# Designing a minibinder against AclJ

The surface covered by the starting binder ran from the N-terminal loop of the target, AclJ from Actinomycetes, across a tryptophan-bearing helix to an exposed strand, with a tyrosine-rich patch to one side. The target sequence may represent only one domain of the protein.

Target sequence: MSPMMYLPDEEDPDTIYVFASKAGAPTNPDWYYNLVTAGEAEIERGTEQYAVTVGEVTGEERDLLFAEQARRYPGFADYAEKTAGIRTIPVLALRRR

Starting binder, 85 residues: SPLPRLIVLPPPDGGDDGALIIVFTPDGPSLDPDSAQILAMPSRTMRAYQRQWRRRLAGRLDADDAAEIERSFDLILARIEARER

Predicted complex (target, then binder):
Amino acid sequence: MSPMMYLPDEEDPDTIYVFASKAGAPTNPDWYYNLVTAGEAEIERGTEQYAVTVGEVTGEERDLLFAEQARRYPGFADYAEKTAGIRTIPVLALRRR
Amino acid sequence: SPLPRLIVLPPPDGGDDGALIIVFTPDGPSLDPDSAQILAMPSRTMRAYQRQWRRRLAGRLDADDAAEIERSFDLILARIEARER
Repeated sequence: MSPMMYLPDEEDPDTIYVFASKAGAPTNPDWYYNLVTAGEAEIERGTEQYAVTVGEVTGEERDLLFAEQARRYPGFADYAEKTAGIRTIPVLALRRR
Repeated sequence: SPLPRLIVLPPPDGGDDGALIIVFTPDGPSLDPDSAQILAMPSRTMRAYQRQWRRRLAGRLDADDAAEIERSFDLILARIEARER
């Protein structure tokens, strides 16, 4: 059980982004590794259940998504500062199959 | 084989932004040991997420998983309410 916030894709309603911030802890949360290893997951959203693929977002695209999340939820900037020089907080894209 | 499962609770005020996600893995739910963003929410907002979960999802989950989610809401609410006093 790991409550977290997600970021919907602005153009594709079937894509959401999740952030392995773990409140700025120096290690990634276990669910990050479980999602990446599985490569797929099930989402329950409202009255829908559907399968998604898991993709890790890297580089400039990752940075843009993280910046938008930090704009909406300023605590994410604190998480980035806490992890600077330790780990880059992963961003995962969850895309409906 | 058990796939990871995500349960999405949309924001109480509508919209798709900022929904609360509960993640289940084969090792059980992963704890969020310190979520400053979640703990900054008003207790009223967190209770609205809890009511949404209970109304729509709790009866559709394994009893052990539902109990673990309830315990997590109780812990989060206790922390938020202590801060608010």

All structures and outcomes here were in silico predictions, drawn from a model's assessment of the interface rather than from measurement. In each round a script made changes to the current lead, the best design up to that point.

## 1. D16N+A36V

The binder's loop residue Asp16 rested on target Pro8, while its Ala36 grazed target Tyr79. The model estimated that D16N+A36V left binding about the same.

The pose shifted: Asn16 only brushed target Tyr73, Val36 found no steady partner, and contacts with target Met4 and Tyr6 were lost. Neither original side chain seemed essential. The starting design remained the lead.

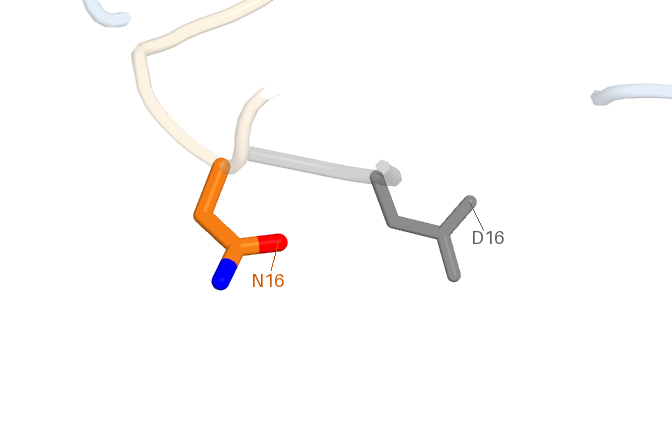
D16N with the old binder laid onto the new pose, old side chain gray and new orange; target residues, blue in these close-ups, are too distant to appear. Only one of the repeated predictions is pictured each time, with dashes for its possible hydrogen bonds; the discussion ignores those that don't recur across predictions.

## 2. P29E+Q37E

Pro29, in the binder's third strand, packed and paired backbones with target Met1. Loop residue Gln37 lay against target Tyr73 and made a backbone hydrogen bond to Tyr79. Relative to the current lead, P29E+Q37E was predicted to be neutral.

Glu29 still engaged Met1, and Glu37 packed on target Phe76 and Tyr79, hydrogen bonding to the latter. The new contacts probably just replaced the old, and neither change was kept.

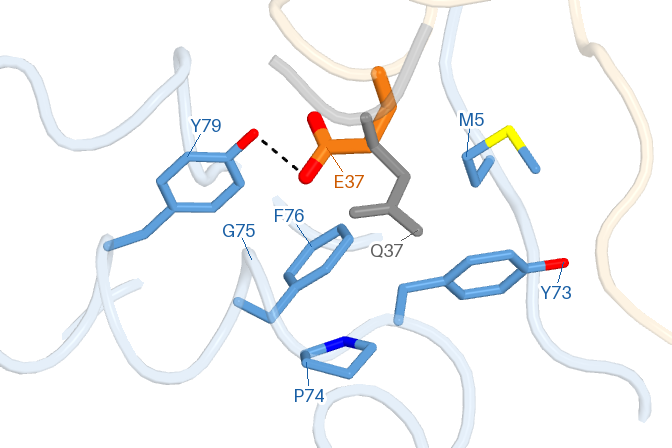
Q37E beside target Tyr73, Phe76 and Tyr79.

## 3. P4A+R5L

Binder Pro4, just before the first strand, nestled against target Leu35 and Ala38 and shared a backbone hydrogen bond with Glu42. The binder's Arg5 lightly touched that glutamate. With P4A+R5L, the complex was expected to form far less readily.

The model could not place the binder reliably, and the pair was discarded. Proline offers both a nonpolar ring and a constrained backbone, so alanine may have loosened the entry to the strand. Losing arginine's positive charge near Glu42 could also have mattered.

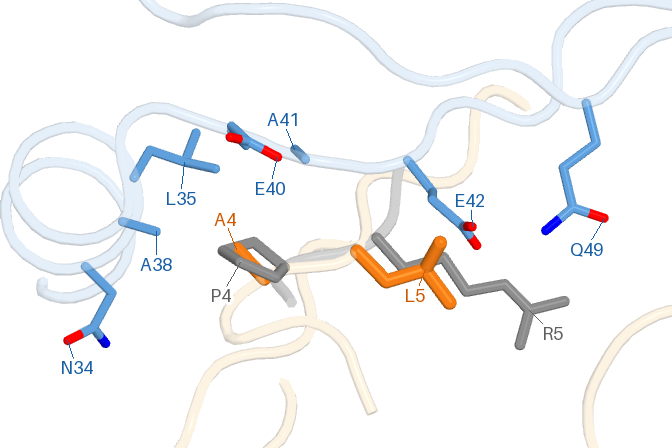
P4A and R5L near target Leu35, Ala38, Glu40 and Glu42.

## 4. L6I+A36V

Leu6, in the binder's first strand, made backbone hydrogen bonds with target Glu42 and Glu44 and packed on Leu94. Binder Ala36 skimmed target Tyr79. As for L6I+A36V, predicted binding was essentially unaffected.

Ile6 preserved the strand pairing and packed on target Leu35, Ala41 and Ile43, though contacts with Met4 were lost elsewhere. Val36 hardly reached the target. The nonpolar site apparently accepted either leucine or its isomer, and the lead stood.

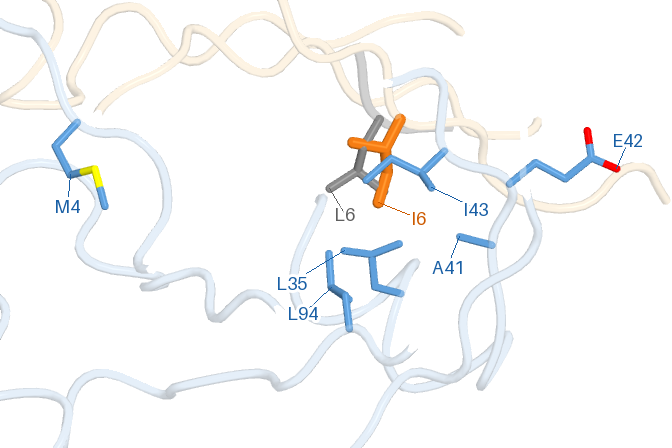
L6I among target Leu35, Ala41, Ile43 and Leu94.

## 5. L6Y+R60P

Binder Leu6 sat against target Leu94, and Arg60, in the binder's first helix, formed a salt bridge with target Glu44. The L6Y+R60P mutant showed greatly diminished binding in the prediction.

No dependable pose emerged, and the variant was dropped. Tyrosine may have been too bulky for a site that took leucine or isoleucine. Proline, meanwhile, removed the bridging charge and tends to break helices, so either change could have been responsible.

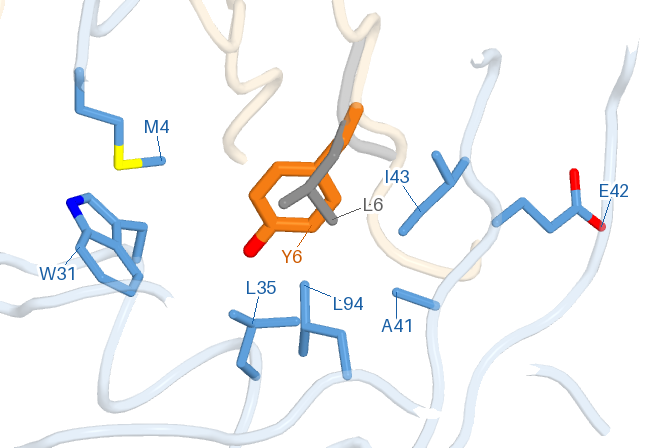
L6Y near target Trp31, Leu35, Ile43 and Leu94.

## 6. P26R+A36I

Of these binder loop residues, Pro26 had no lasting target contact and Ala36 had only a faint one with Tyr79. The model estimated that P26R+A36I made little difference to binding.

Arg26 also went without a partner. Ile36 packed on target Tyr79 and made a backbone hydrogen bond to it, but an added contact did not guarantee a better design. Neither change was retained.

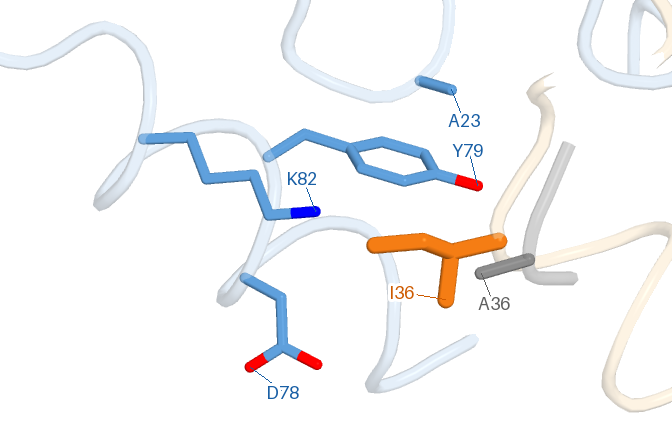
A36I near target Ala23, Asp78, Tyr79 and Lys82.

## 7. L31Y+D32L

In the binder's third strand, Leu31 packed and paired backbones with target Met1, while Asp32 brushed Met1 and Ser2. L31Y+D32L was judged likely to be neutral for binding.

The binder moved, bringing Leu32 onto target Met4 and Trp31 and leaving Tyr31 with only a glancing contact. Several earlier contacts with target Met1 and Met4 disappeared, so gains and losses may have cancelled. The lead was unchanged.

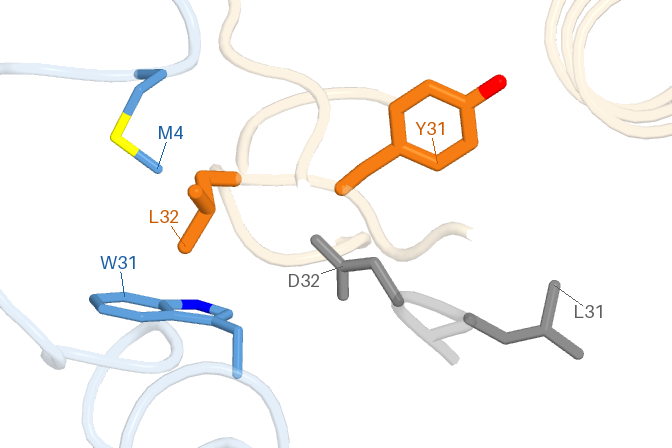
D32L and L31Y near target Met4 and Trp31, with the old binder laid onto the new pose.

## 8. P4D+A19V

Binder Pro4 packed on target Leu35 and Ala38, and the binder's loop residue Ala19 lay on target Tyr6. With P4D+A19V, the complex was predicted to form much less readily.

The model settled on no trustworthy pose, and the pair was rejected. Aspartate would put a charge against a nonpolar patch, near target Glu40. Since alanine had also fared poorly here, losing proline was the simpler explanation, although Val19 might have contributed.

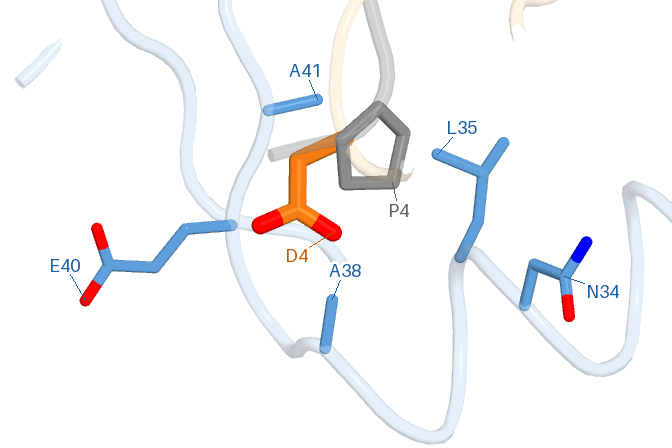
P4D near target Leu35, Ala38 and Glu40.

## 9. L31F+P33V

Binder Leu31 engaged target Met1 through both backbone and side chain, whereas the binder's loop residue Pro33 had no regular partner. In the case of L31F+P33V, computed binding stayed about level.

Phe31 kept the packing on Met1 without the backbone bond, and Val33 made no steady contact. That bond to the target's terminus seemed dispensable. The starting design stayed in front.

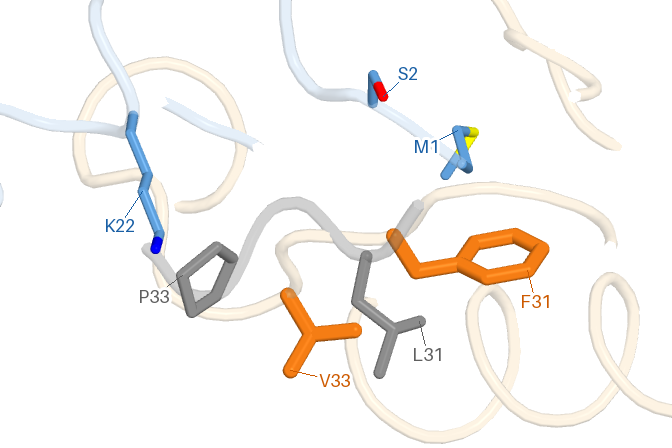
L31F and P33V near target Met1, Ser2 and Lys22.

## 10. D32L+I38D

The binder's Asp32 made only slight contact with target Met1 and Ser2, and its loop residue Ile38 packed on target Pro3. The D32L+I38D mutant had enhanced predicted binding and became the current lead.

In a shifted pose, Leu32 packed on target Trp31, while Asp38 packed on and hydrogen bonded to target Tyr79. Binder Leu6 also reached target Ile43, although contacts with Pro3 and Tyr73 were lost. Leucine suits an indole ring, and a carboxylate suits a tyrosine hydroxyl. D32L had brought no gain alongside L31Y, however, so the benefit could be assigned only to the pair.

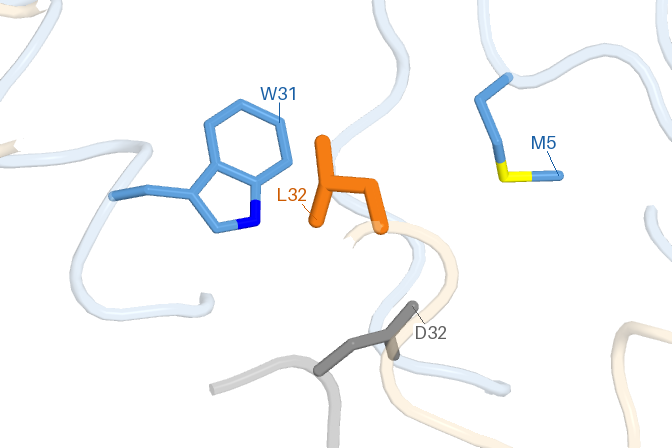
D32L beside target Met5 and Trp31, with the old binder laid onto the new pose.

## 11. I7V+D38L

Ile7, in the binder's first strand, lay against target Glu44, and binder Asp38 held its hydrogen bond to target Tyr79. The model estimated that I7V+D38L did not appreciably alter binding.

Val7 kept the contact with Glu44, but Leu38 had no stable partner. Losing the Tyr79 bond at so little apparent cost suggested that it was not essential. The lead kept Ile7 and Asp38.

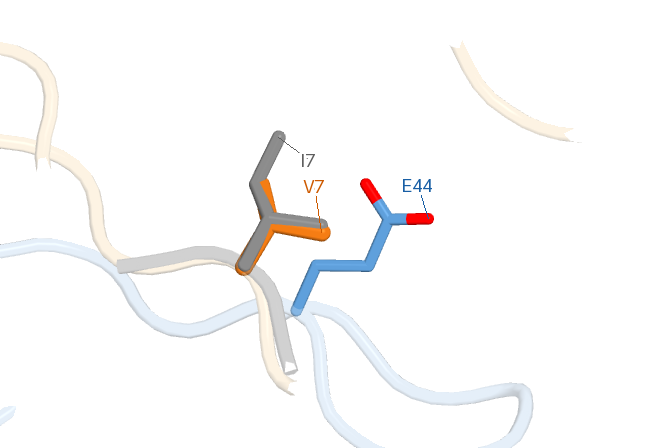
I7V beside target Glu44.

## 12. G18V+D34E

In the binder's loops, Gly18 skimmed target Ser2, Pro3 and Met4, and Asp34 rested on target Lys22. Relative to the current lead, G18V+D34E was predicted to be beneficial, and both changes were carried forward.

Val18 packed on the stretch that glycine had only skimmed, and Glu34 hydrogen bonded to target Trp31. Elsewhere, binder Gln37 bonded to target Asp78 and binder Asp38 reached target Phe76. Filling the space beside proline and methionine with a nonpolar side chain plausibly helped, though neither change was tested alone.

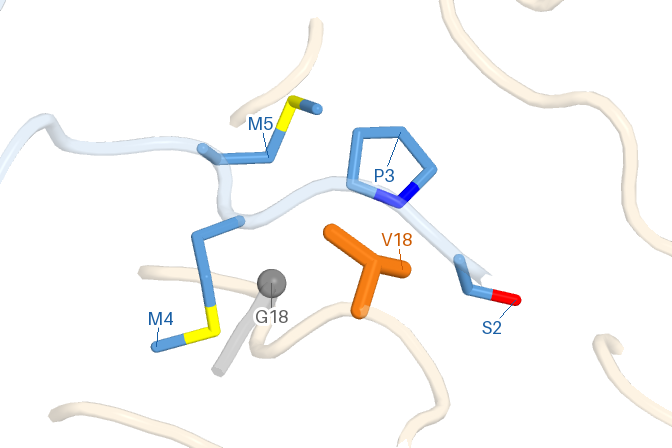
G18V beside target Ser2, Pro3, Met4 and Met5.

## 13. P4E+D27M

Binder Pro4 still sat on target Leu35 and Ala38. The binder's loop residue Asp27 hydrogen bonded to target Asn34 but lay near the like charge of Asp30. With P4E+D27M, the complex was expected to form far less readily.

No credible pose was found, and the lead stood. Every replacement of Pro4 had now accompanied a severe decline. Each came with a second change, but the pattern pointed to the proline's shape and rigidity.

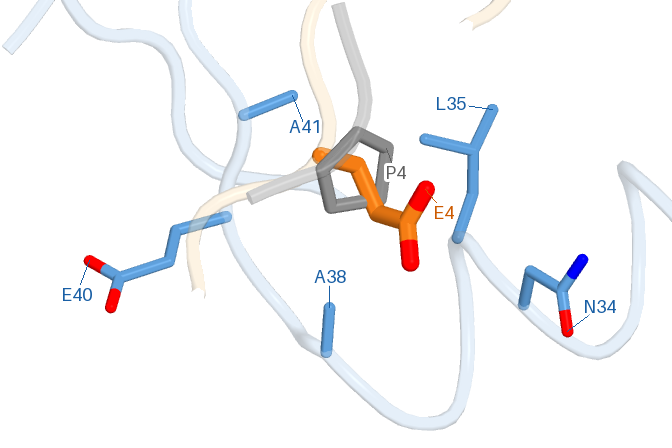
P4E near target Leu35, Ala38 and Glu40.

## 14. D16Y+V23L

Binder Asp16 no longer had a steady partner, while Val23, in the binder's second strand, packed on target Trp31. For D16Y+V23L, modelled binding was much as before.

Tyr16 stayed clear of the target. Leu23 touched both Trp31 and Leu35 on the target's helix, but contacts with Met4, Tyr6 and Asp78 slipped elsewhere, perhaps offsetting the extra packing. The pair was not adopted.

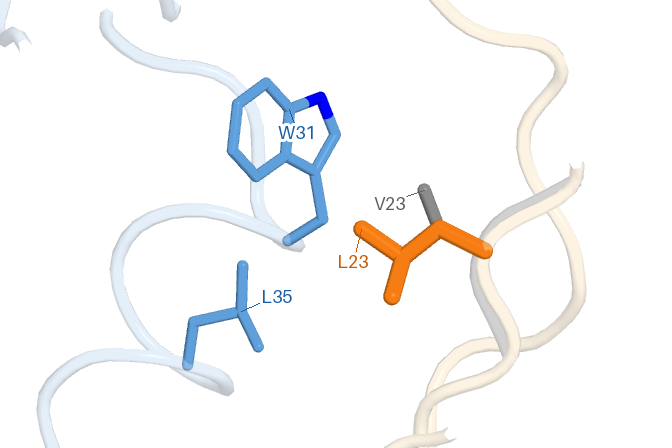
V23L beside target Trp31 and Leu35.

## 15. E34D+D38A

Binder Glu34 hydrogen bonded to target Trp31, and binder Asp38 engaged target Phe76 and Tyr79. The E34D+D38A mutant showed diminished predicted binding and was set aside.

Asp34 kept the Trp31 bond and touched target Lys22, while Ala38 merely brushed target Pro3. Contacts with target Leu94, Asp30 and Asp78 also went. Because leucine had been tolerated at position 38 in an earlier lead, the lost Tyr79 bond was an incomplete explanation. Shortening both side chains may have disturbed the wider fit.

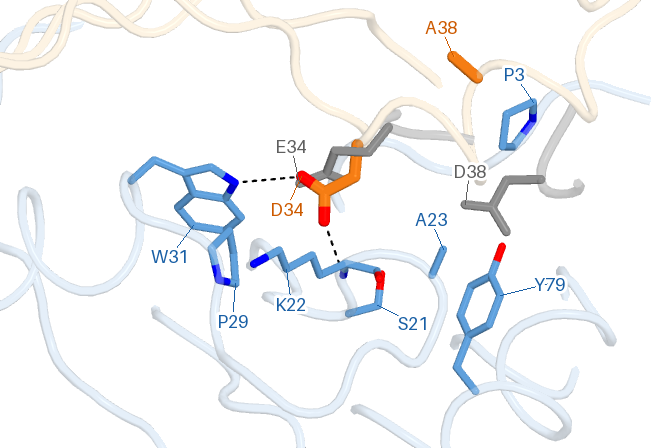
E34D and D38A near target Pro3, Lys22, Trp31 and Tyr79.

## 16. D17E+P33I

In the binder's loops, Asp17 hydrogen bonded to target Ser2 and Pro33 packed on target Met5. The model estimated that D17E+P33I weakened binding, so the lead was retained.

Both contacts faded to light touches, and packing on target Tyr6, Asp30 and Leu94 was lost. Glutamate may have been too long for the serine bond. Pro33, replaceable when it had no partner, may also have come to matter in this pose.

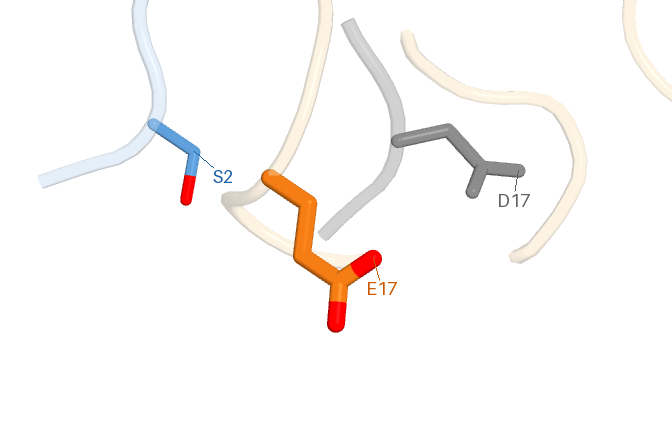
D17E near target Ser2, with the old binder laid onto the new pose.

## 17. V23I+M46L

Binder Val23 packed on target Trp31, whereas Met46, in the binder's first helix, had no consistent target contact. V23I+M46L was judged likely to benefit binding and became the current lead.

Ile23 remained on Trp31, Leu46 stayed off the interface, and binder Gln37 lost its bond to target Asp78. These contacts did not explain the gain. Isoleucine adds bulk while keeping valine's strand-friendly branching, which leucine lacks, but Leu46 might equally have helped the binder's own fold.

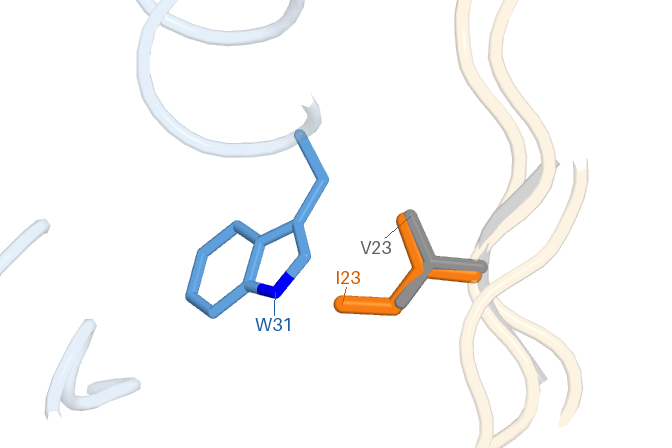
V23I beside target Trp31.

## 18. D16P+S35N

Binder loop residues Asp16 and Ser35 lay at the fringe, the former grazing target Ser2 and the latter Ala23 and Tyr79. With D16P+S35N, the complex was predicted to form less readily, and the pair was rejected.

Asn35 packed on and hydrogen bonded to target Tyr79, yet Pro16 made no steady contact and binder Val18 lost target Met4. Asparagine and tyrosine had been tolerated at position 16, so proline's backbone constraint may have displaced the loop, though it was not tested alone.

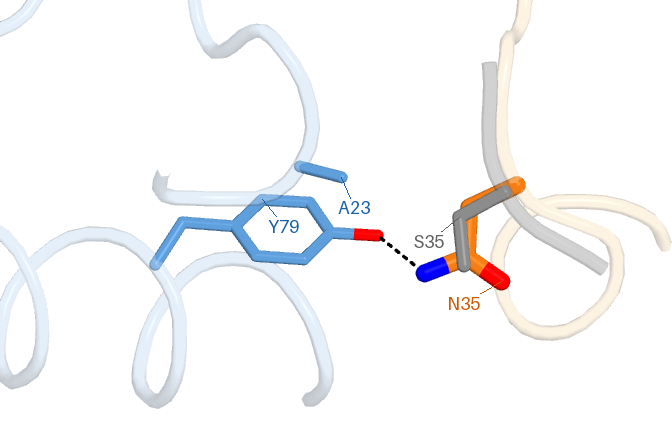
S35N near target Ala23 and Tyr79.

## The best design and what AclJ favored

The best design came from round 17 and carried G18V+V23I+D32L+D34E+I38D+M46L. Its predicted binding was far better than that of the start, and its interface was modelled with confidence.

Final binder: SPLPRLIVLPPPDGGDDVALIIIFTPDGPSLLPESAQDLAMPSRTLRAYQRQWRRRLAGRLDADDAAEIERSFDLILARIEARER

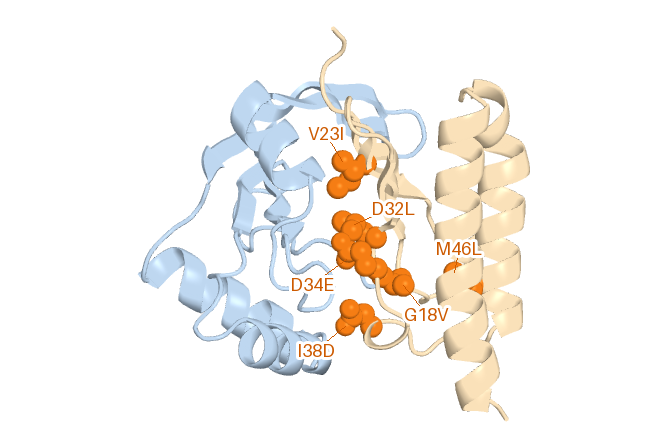
The final complex, with the target pale blue, the binder pale orange and side chains that differ from the start as orange spheres.

The predictions favored a binder whose first strand paired with target Glu42 and Glu44. That arrangement went with proline at binder position 4 against target Leu35 and Ala38, leucine or isoleucine at position 6 near target Ile43, and Arg60 bridging to target Glu44.

They also favored aliphatic cover for target Trp31, from binder Ile23 and Leu32, with binder Thr25 and Asp27 hydrogen bonding to target Asn34. The target's N-terminal loop suited the compact nonpolar side chains of binder Val18, Ile21 and Pro33. Binder Asp38 offered a polar partner for target Tyr79, but extra contacts with that tyrosine did not reliably help.

Although the changes always came in pairs, the predictions argued most strongly against replacing binder Pro4, or combining a bulky aromatic at position 6 with proline at position 60. They also discouraged the pairs that shortened binder residues 34 and 38 or loosened the loops' hold on the target's N-terminal residues.